# Substitutions in a minibinder against FeaR

The target is the transcriptional activator FeaR from Raineyella sp.

Target sequence: MTLRKQLGPERSTLAQQRLIDDLLRFIDDNLTDPELAPARIAHELHISLSHLHALFRAQGQTVAAHIRSRRPELCHRELLAGTRSITEIAHAHGFADGAHFSRVYKAKYGHSPRETRRGR

Starting binder: MEEKFRELVRRLIEVRREAEARGLSEDEIAEAGARAFIEFLREHGLEEEFRRRLAEGDIKLEDALDEAGSYVYANPELNLRRYLRELGLEEKLR

Here is the predicted structure of the unmutated complex.
């Protein structure tokens, strides 16, 4: 009898979902850190890098793709909050420069960060 | 001293610029970065060692390449250096 059989899909799924929720929360709490990366996430949550990748692949994406998609989303929320300049937001979220940030943001939202700030 | 690494960073930034000029999506740009990354390793005789280190860590090639390709976006010099160090390849790109 293998360990896999004893743990069953239902039990594995519940434990896996709990860990995934913890990972997503950690990622969101650290998205402003330009050094956020899969290996750091795995280290901080005390799991192997291969385990981290397997968890995200079971969810239909990679860890890197998740981080890529989440950074513009948090920038968008911060733009609406109006607490920092567009340049500050770009640098705080690890974009190489403002032009790069603007292109990534526009590709996701259909308009520039400046347009979002103006309330459109 | 870090001539190979700087060449890699420069090449990935150029891939990003070209892909952005063509209007490619974030995922398409990351894929282009991944292709440029593995081509660079192949050109320098490092692909077999890269795959070996991935196998040692039980890391699938697809996940590793997607990670490498994504570093064309944010602080590529810092993130690629850390990535290669964690894979044990940093000194091979000196």
């Amino acid at each position: 009898m293998t360990l896999r059989k004893q743990l069953g899909p239902e039990r594995s799924t519940l434990a896996q979902q709990r860990l995934i929720d913890d990972l997503l929360r950690f990622i969101d709490d650290n998205l402003t850190d330009p050094e956020l990366a899969p290996a750091r996430i795995a280290h901080e949550l005390h799991i192997s890098l291969s385990h981290l990748h397997a968890l995200f692949r079971a969810q239909g994406q990679t860890v890197a793709a998740h981080i890529r998609s989440r950074r513009p989303e948090l920038c968008h929320r911060e733009l609406l909050a109006g607490t920092r300049s567009i340049t500050e937001i770009a640098h705080a979220h690890g974009f190489a420069d403002g032009a790069h940030f603007s292109r990534v943001y526009k590709a996701k939202y259909g308009h520039s960060p400046r347009e979002t700030r103006r309330g459109r | 001293m870090e001539e190979k690494f700087r060449e890699l960073v420069r090449r990935l930034i150029e891939v990003r610029r070209e892909a952005e000029a063509r209007g490619l999506s974030e995922d398409e740009i990351a894929e282009a970065g991944a292709r440029a990354f593995i081509e660079f390793l192949r050109e320098h005789g490092l692909e077999e060692e890269f795959r070996r280190r991935l196998a040692e860590g039980d890391i699938k090639l697809e996940d590793a390449l997607d990670e490498a390709g994504s570093y064309v976006y944010a602080n590529p010099e810092l993130n690629l250096r850390r990535y290669l160090r964690e894979l044990g390849l940093e000194e091979k790109l000196r």

All structures and binding outcomes here are predictions from modelled interfaces, not measurements.

## Candidate 1

Q: Would p.Asp27Ser/p.Glu86Asp disrupt binding to the target?

A: Yes, predicted binding weakens. Serine cannot keep binder Asp27's salt bridge to target Arg68, and aspartate shortens Glu86, which rests against target Ala39. The candidate has no reliable pose, so its new contacts are unknown. Only improvements are carried forward, so the starting design remains the current lead.

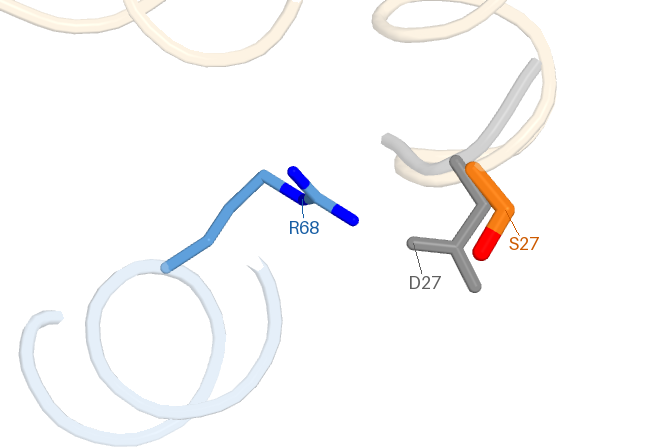
Binder p.Asp27Ser near target Arg68, with the old side chain gray, the new one orange and target residues blue. Dashes in these pictures mark polar contacts in a single prediction; the text counts only contacts that most of the models share.

## Candidate 2

Q: What is your best estimate of how p.Asp63Asn/p.Glu67Lys affects binding?

A: It weakens greatly, by this prediction. On binder helix 4, Asp63 pairs with target Arg57 and touches His53, while Glu67 meets target Pro38. Placement is uncertain, but neutralizing one acid and reversing another probably suits this arginine-rich surface poorly.

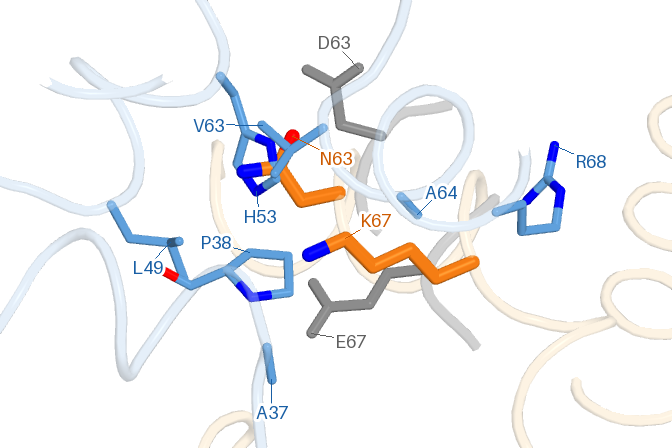
p.Glu67Lys and p.Asp63Asn near target Pro38 and His53, overlaid on the earlier pose.

## Candidate 3

Q: Is p.Glu67Ala/p.Arg82Gln affinity-enhancing, affinity-reducing or neutral?

A: Affinity-reducing, as modelled, with no dependable pose. Alanine trims the binder side chain lying against target Pro38, and glutamine cannot reproduce binder Arg82's salt bridge to target Glu35. Either could matter.

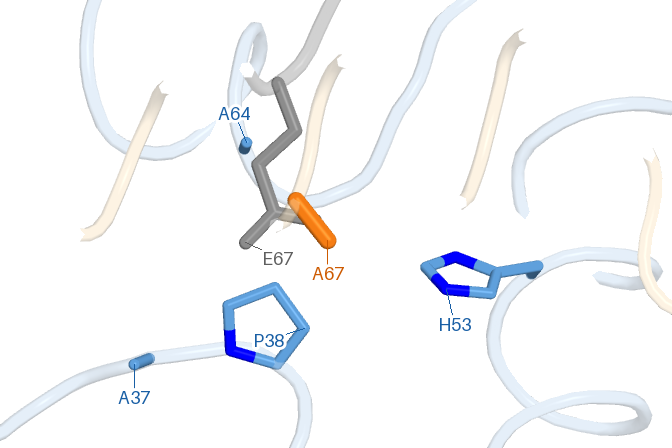
p.Glu67Ala near target Ala37 and Pro38.

## Candidate 4

Q: Does p.Lys60Arg/p.Glu86Met make the association less stable?

A: Yes, much less stable in the prediction. Binder loop residue Lys60 sits near target Arg57, and arginine retains that like charge. Methionine removes an acid beside target Ala39. The old contacts do not explain so large a drop, and the new ones are unresolved.

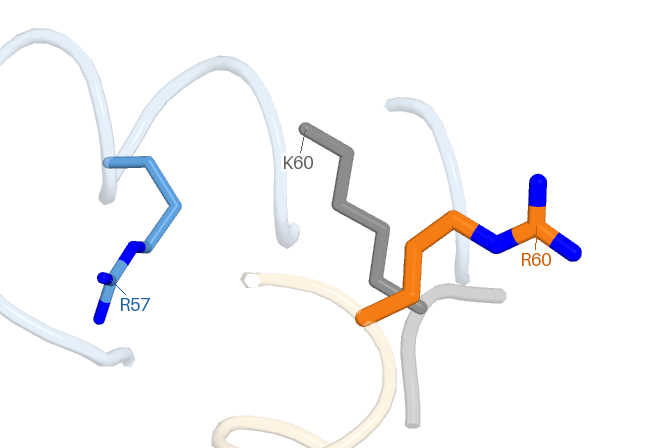
p.Lys60Arg near target Arg57.

## Candidate 5

Q: What consequence does p.Glu20Asp/p.Glu62Asp/p.Asp66Lys/p.Ala74Met have for binding?

A: Predicted binding becomes far weaker, with no settled pose. Binder Asp66 hydrogen-bonds to target Thr62 and pairs with Arg68, which would probably repel lysine. Shortening binder Glu20 may also strain its bridge to target Arg103. Binder Glu62 and Ala74 only graze the target beforehand.

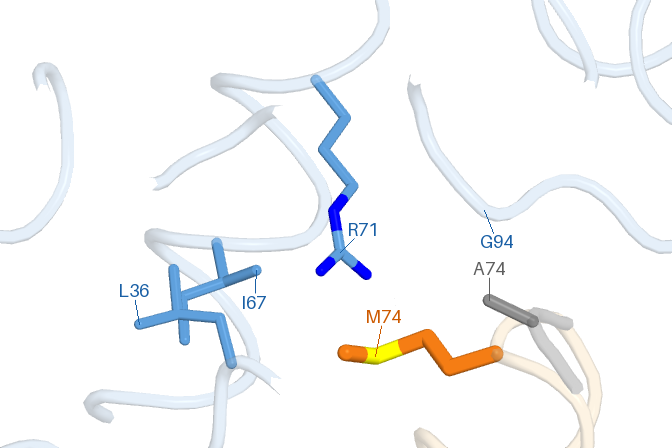
p.Ala74Met near target Arg71 and Gly94, overlaid on the earlier pose.

## Candidate 6

Q: True or false: p.Glu20Trp/p.Ile59Tyr/p.Asp66Lys/p.Arg82Tyr binds less tightly than the current lead.

A: True, it is expected to bind far less tightly. The binder gives up charges that pair with target Arg103, Arg68 and Glu35, and a bulkier ring replaces Ile59 against target Leu49. No trustworthy pose shows whether the aromatics fit.

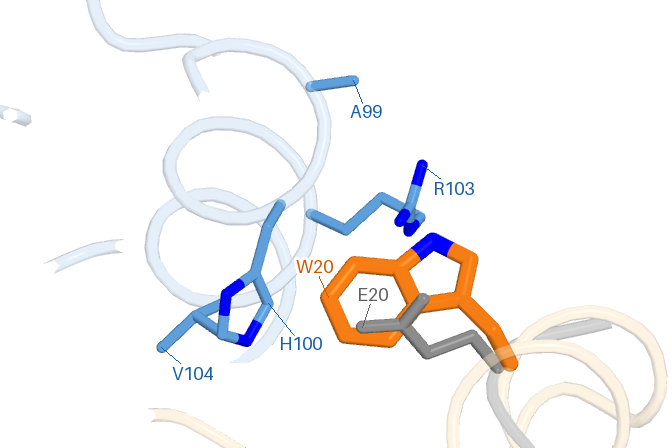
p.Glu20Trp near target His100 and Arg103, overlaid on the earlier pose.

## Candidate 7

Q: Would p.Asp66Ser/p.Tyr73Leu disrupt binding?

A: Yes, computed binding suffers, and placement is unclear. Serine drops a charge facing target Arg68. Binder Tyr73 lies against target Arg68 and His100; leucine could keep its backbone hydrogen bond to His100 but lacks the broad ring.

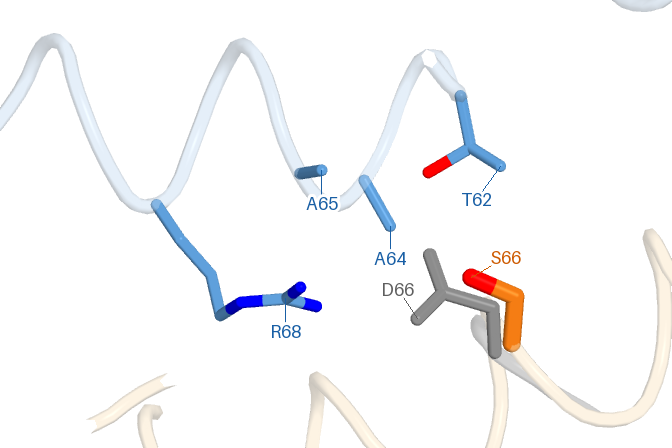
p.Asp66Ser near target Thr62 and Arg68, overlaid on the earlier pose.

## Candidate 8

Q: By your best estimate, does p.Glu26Asp/p.Asp66Glu/p.Ser70Phe/p.Arg82Gln strengthen, weaken or preserve binding?

A: It weakens it sharply, by this prediction. Binder Glu26, touching target Val104, shortens, and Arg82 loses its charge beside target Glu35. Binder Asp66 and Ser70 both grow next to target Arg68, so crowding is plausible, though no firm pose confirms it.

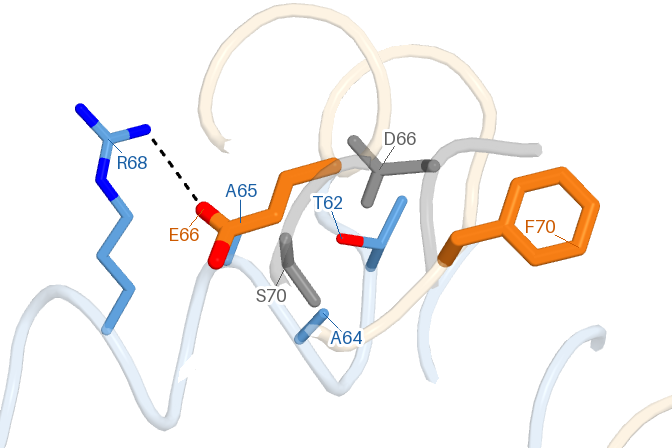
p.Asp66Glu and p.Ser70Phe near target Thr62 and Arg68.

## Candidate 9

Q: How would you classify the effect of p.Glu26Gly/p.Glu86Ile on affinity?

A: Affinity-reducing, in the model. Glycine removes the binder side chain against target Val104 and may loosen helix 2, while isoleucine replaces the acid by target Ala39. With the pose in doubt, the cause stays open.

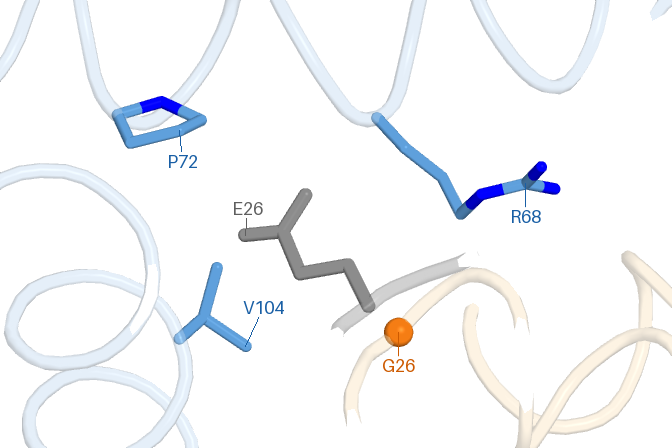
p.Glu26Gly near target Pro72 and Val104.

## Candidate 10

Q: Does p.Arg6Gln/p.Asp66Glu destabilize the association?

A: Yes, predicted stability falls, and the pose is uncertain. Binder Arg6 has no lasting target contact, which casts suspicion on position 66 without isolating it. Glutamate keeps the charge, but aspartate's shorter reach may better suit target Thr62 and Arg68.

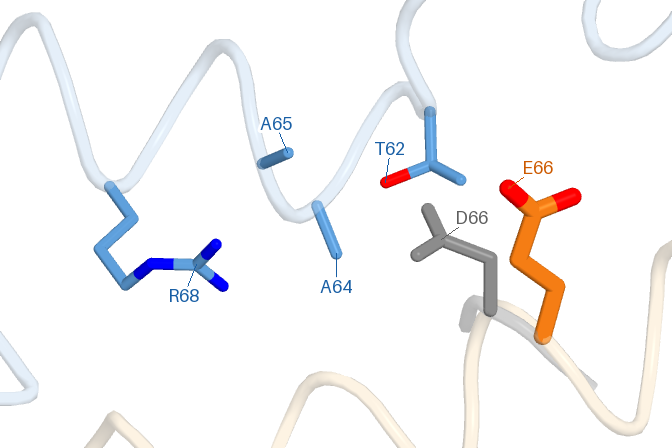
p.Asp66Glu near target Thr62 and Arg68.

## Candidate 11

Q: What does p.Glu26His/p.Arg82Leu do to binding?

A: Binding is predicted to become weaker, without a clear pose. Histidine changes the binder's contact with target Val104, and leucine's side chain can form neither Arg82's salt bridge nor its backbone-directed hydrogen bond with target Glu35.

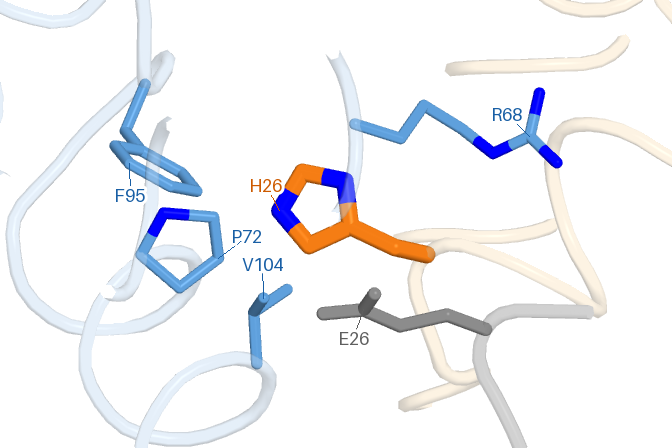
p.Glu26His near target Pro72 and Val104.

## Candidate 12

Q: True or false: p.Glu26Pro/p.Asp58Gly/p.Asn75Asp/p.Asn79Tyr binds less tightly than the current lead.

A: False; it is predicted to bind more tightly and becomes the current lead. Binder Asn75 had no stable contact, whereas Asp75 touches target Ala96 and hydrogen-bonds to its backbone. Binder Asn79 only brushed target Pro34 and Glu35; Tyr79 rests on Pro34 and hydrogen-bonds to Arg71, a natural fit for a ring with a polar tip.

Elsewhere, binder Glu20 and Ser70 gain hydrogen bonds to target His100 and Arg68, respectively, and binder Leu78 meets target Gly94. These gains plausibly outweigh the packing on target Val104 and Ser50 that Pro26 and Gly58 give up, though no substitution is tested alone.

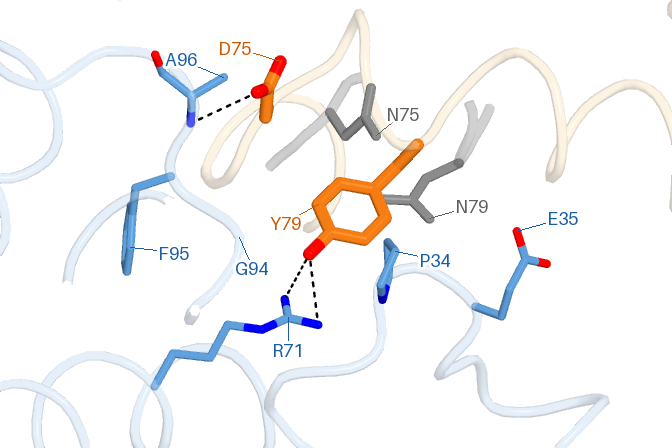
p.Asn79Tyr and p.Asn75Asp near target Pro34, Arg71 and Ala96.

## Candidate 13

Q: Would p.Asp27Glu/p.Ile59Val/p.Asp63Pro/p.Asp75Tyr disrupt binding?

A: Yes, severely, as modelled, leaving no credible pose. Proline removes the binder's Asp63 bridge to target Arg57 and may distort helix 4. The other substitutions lengthen an acid facing target Arg68, trim the contact with Leu49 and add bulk beside Ala96.

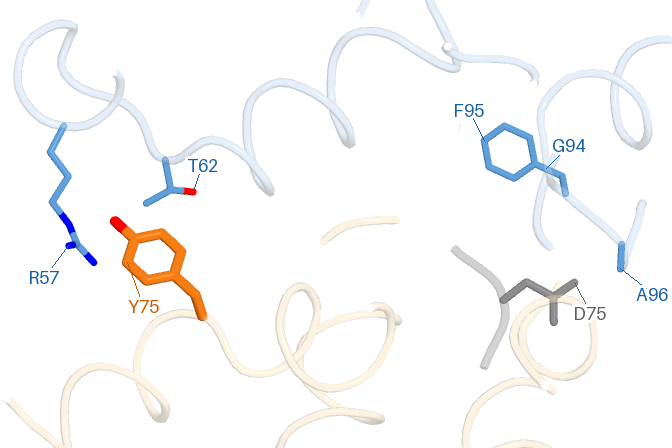
p.Asp75Tyr near target Phe95 and Ala96, overlaid on the earlier pose.

## Candidate 14

Q: What is your best estimate for p.Glu62Gln/p.Leu78Lys?

A: Predicted binding weakens greatly. In the current lead, binder Glu62 forms a salt bridge with target Arg57, which glutamine cannot do. Binder Leu78 nestles against target Pro34 and Gly94, where a charge may be unwelcome. The new contacts are undetermined.

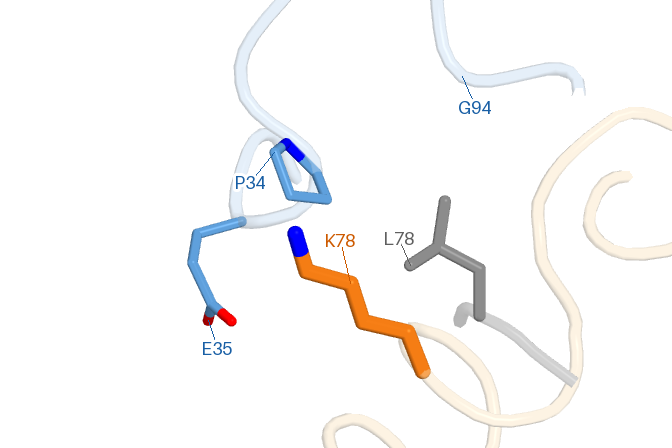
p.Leu78Lys near target Pro34 and Gly94, overlaid on the earlier pose.

## Candidate 15

Q: Is p.Pro26Glu/p.Lys60Pro affinity-enhancing, affinity-reducing or neutral?

A: Strongly affinity-enhancing in the prediction, and it becomes the current lead. Binder Pro26 only skimmed target Arg68; the restored glutamate now lies against Ser69 and forms a salt bridge with Lys108. Binder Lys60 had no consistent contact in the previous lead, whereas Pro60 sits against target His53 and may stiffen its loop.

Binder Asp63, Ser70 and Tyr73 also gain packing on target Thr62, Arg68 and Phe95, respectively, while binder Leu78 leaves target Gly94. The two substitutions' shares cannot be separated.

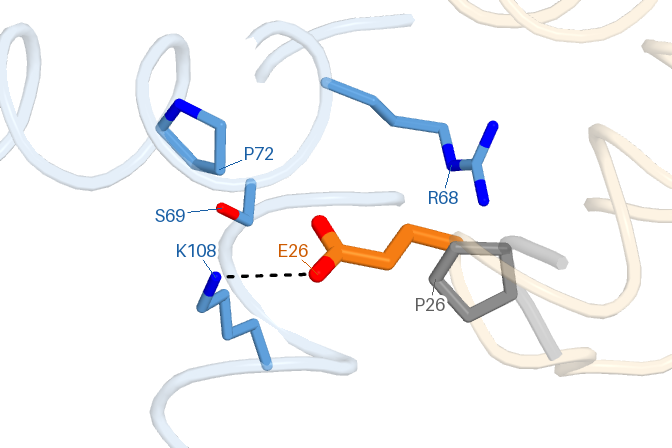
p.Pro26Glu near target Ser69 and Lys108.

## Candidate 16

Q: Does p.Arg16Thr/p.Glu26Thr/p.Tyr71Met/p.Asp75Val make the complex less stable?

A: Yes, far less stable, as computed, and its geometry is doubtful. Threonines shorten binder Arg16, which leans on target His100, and remove the charge paired with target Lys108. Valine alters the contact with target Ala96, while binder Tyr71 was only marginally involved.

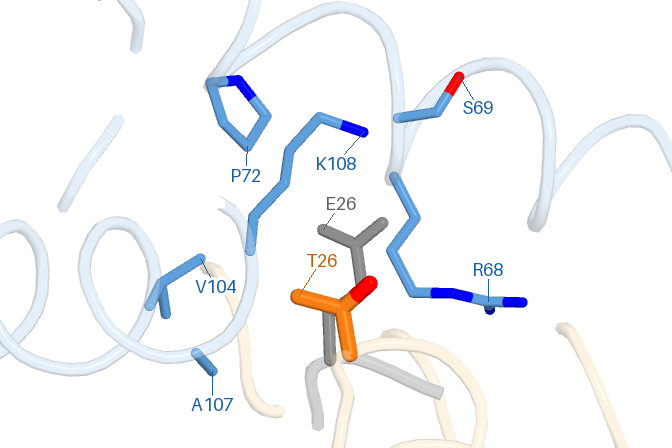
p.Glu26Thr near target Ser69 and Lys108.

## Candidate 17

Q: What consequence does p.Arg16Met/p.Asp27Leu have for binding?

A: Expected binding becomes much weaker. Methionine might retain some of binder Arg16's packing on target His100, but leucine cannot replace Asp27's salt bridge to target Arg68. Without a secure pose, that explanation is tentative.

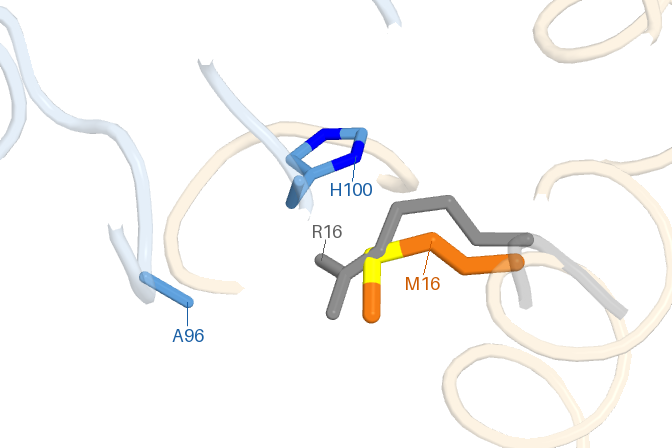
p.Arg16Met near target Ala96 and His100.

## Candidate 18

Q: True or false: p.Glu20Thr/p.Asp27Ser/p.Ala30Asp/p.Glu86Tyr binds less tightly than the current lead.

A: True, far less tightly by prediction, with no convincing pose. Binder Glu20 hydrogen-bonds to target His100 and pairs with Arg103, which short, neutral threonine is unlikely to match. The binder's Asp27 bridge to target Arg68 also goes, and aspartate in place of neighboring Ala30 evidently does not rescue the combination. Binder Glu86 was peripheral.

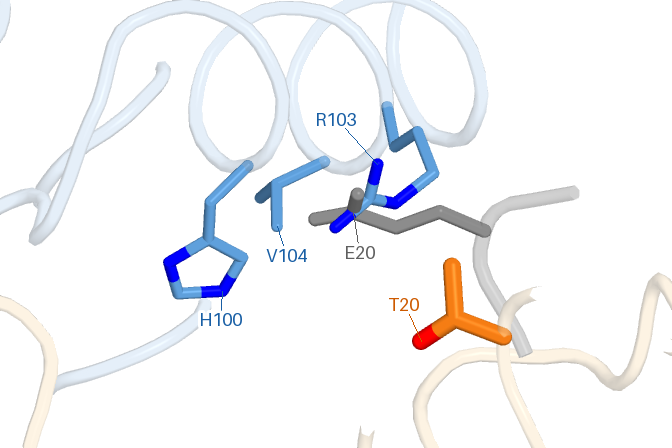
p.Glu20Thr near target His100 and Arg103.

## What the predictions favor

The best design is candidate 15, with a confidently modelled interface and far better predicted binding than the start. It carries p.Asp58Gly/p.Lys60Pro/p.Asn75Asp/p.Asn79Tyr.

Final binder: MEEKFRELVRRLIEVRREAEARGLSEDEIAEAGARAFIEFLREHGLEEEFRRRLAEGGIPLEDALDEAGSYVYADPELYLRRYLRELGLEEKLR

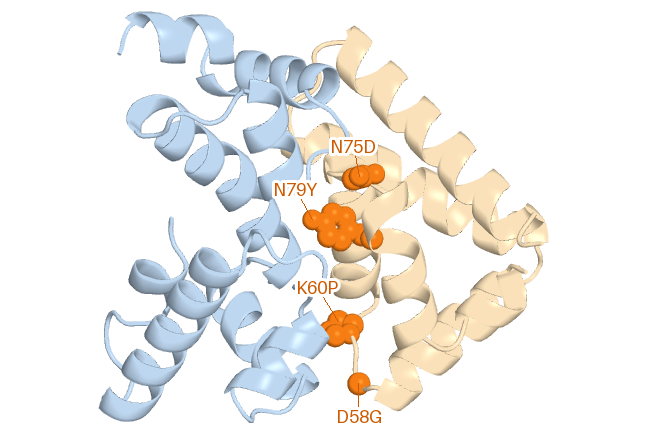
The final complex, with the target pale blue, the binder pale orange and side chains differing from the start as orange spheres.

The predictions favor binder acids facing the target's basic residues: Asp27 and Asp66 at Arg68, Glu62 and Asp63 at Arg57, Glu20 at Arg103, and Glu26 at Lys108. Binder Ala30 and Ser70 keep things small around target Arg68, with the serine adding hydrogen bonds.

Packing comes from binder Tyr73 against target Arg68, Phe95 and Val104, binder Ile59 and Pro60 against target Leu49 and His53, and binder Leu78 and Tyr79 against target Pro34. Binder Ala74 and Asp75 meet target Ala96, while the long binder arginines 16 and 82 reach target His100 and the Pro34–Glu35 loop.

Since every candidate combines substitutions, individual preferences remain inferences. The predictions argue against neutralizing or reversing the paired acids, changing Asp66 even to glutamate, adding bulk beside target Arg68, or putting a charge at binder position 78.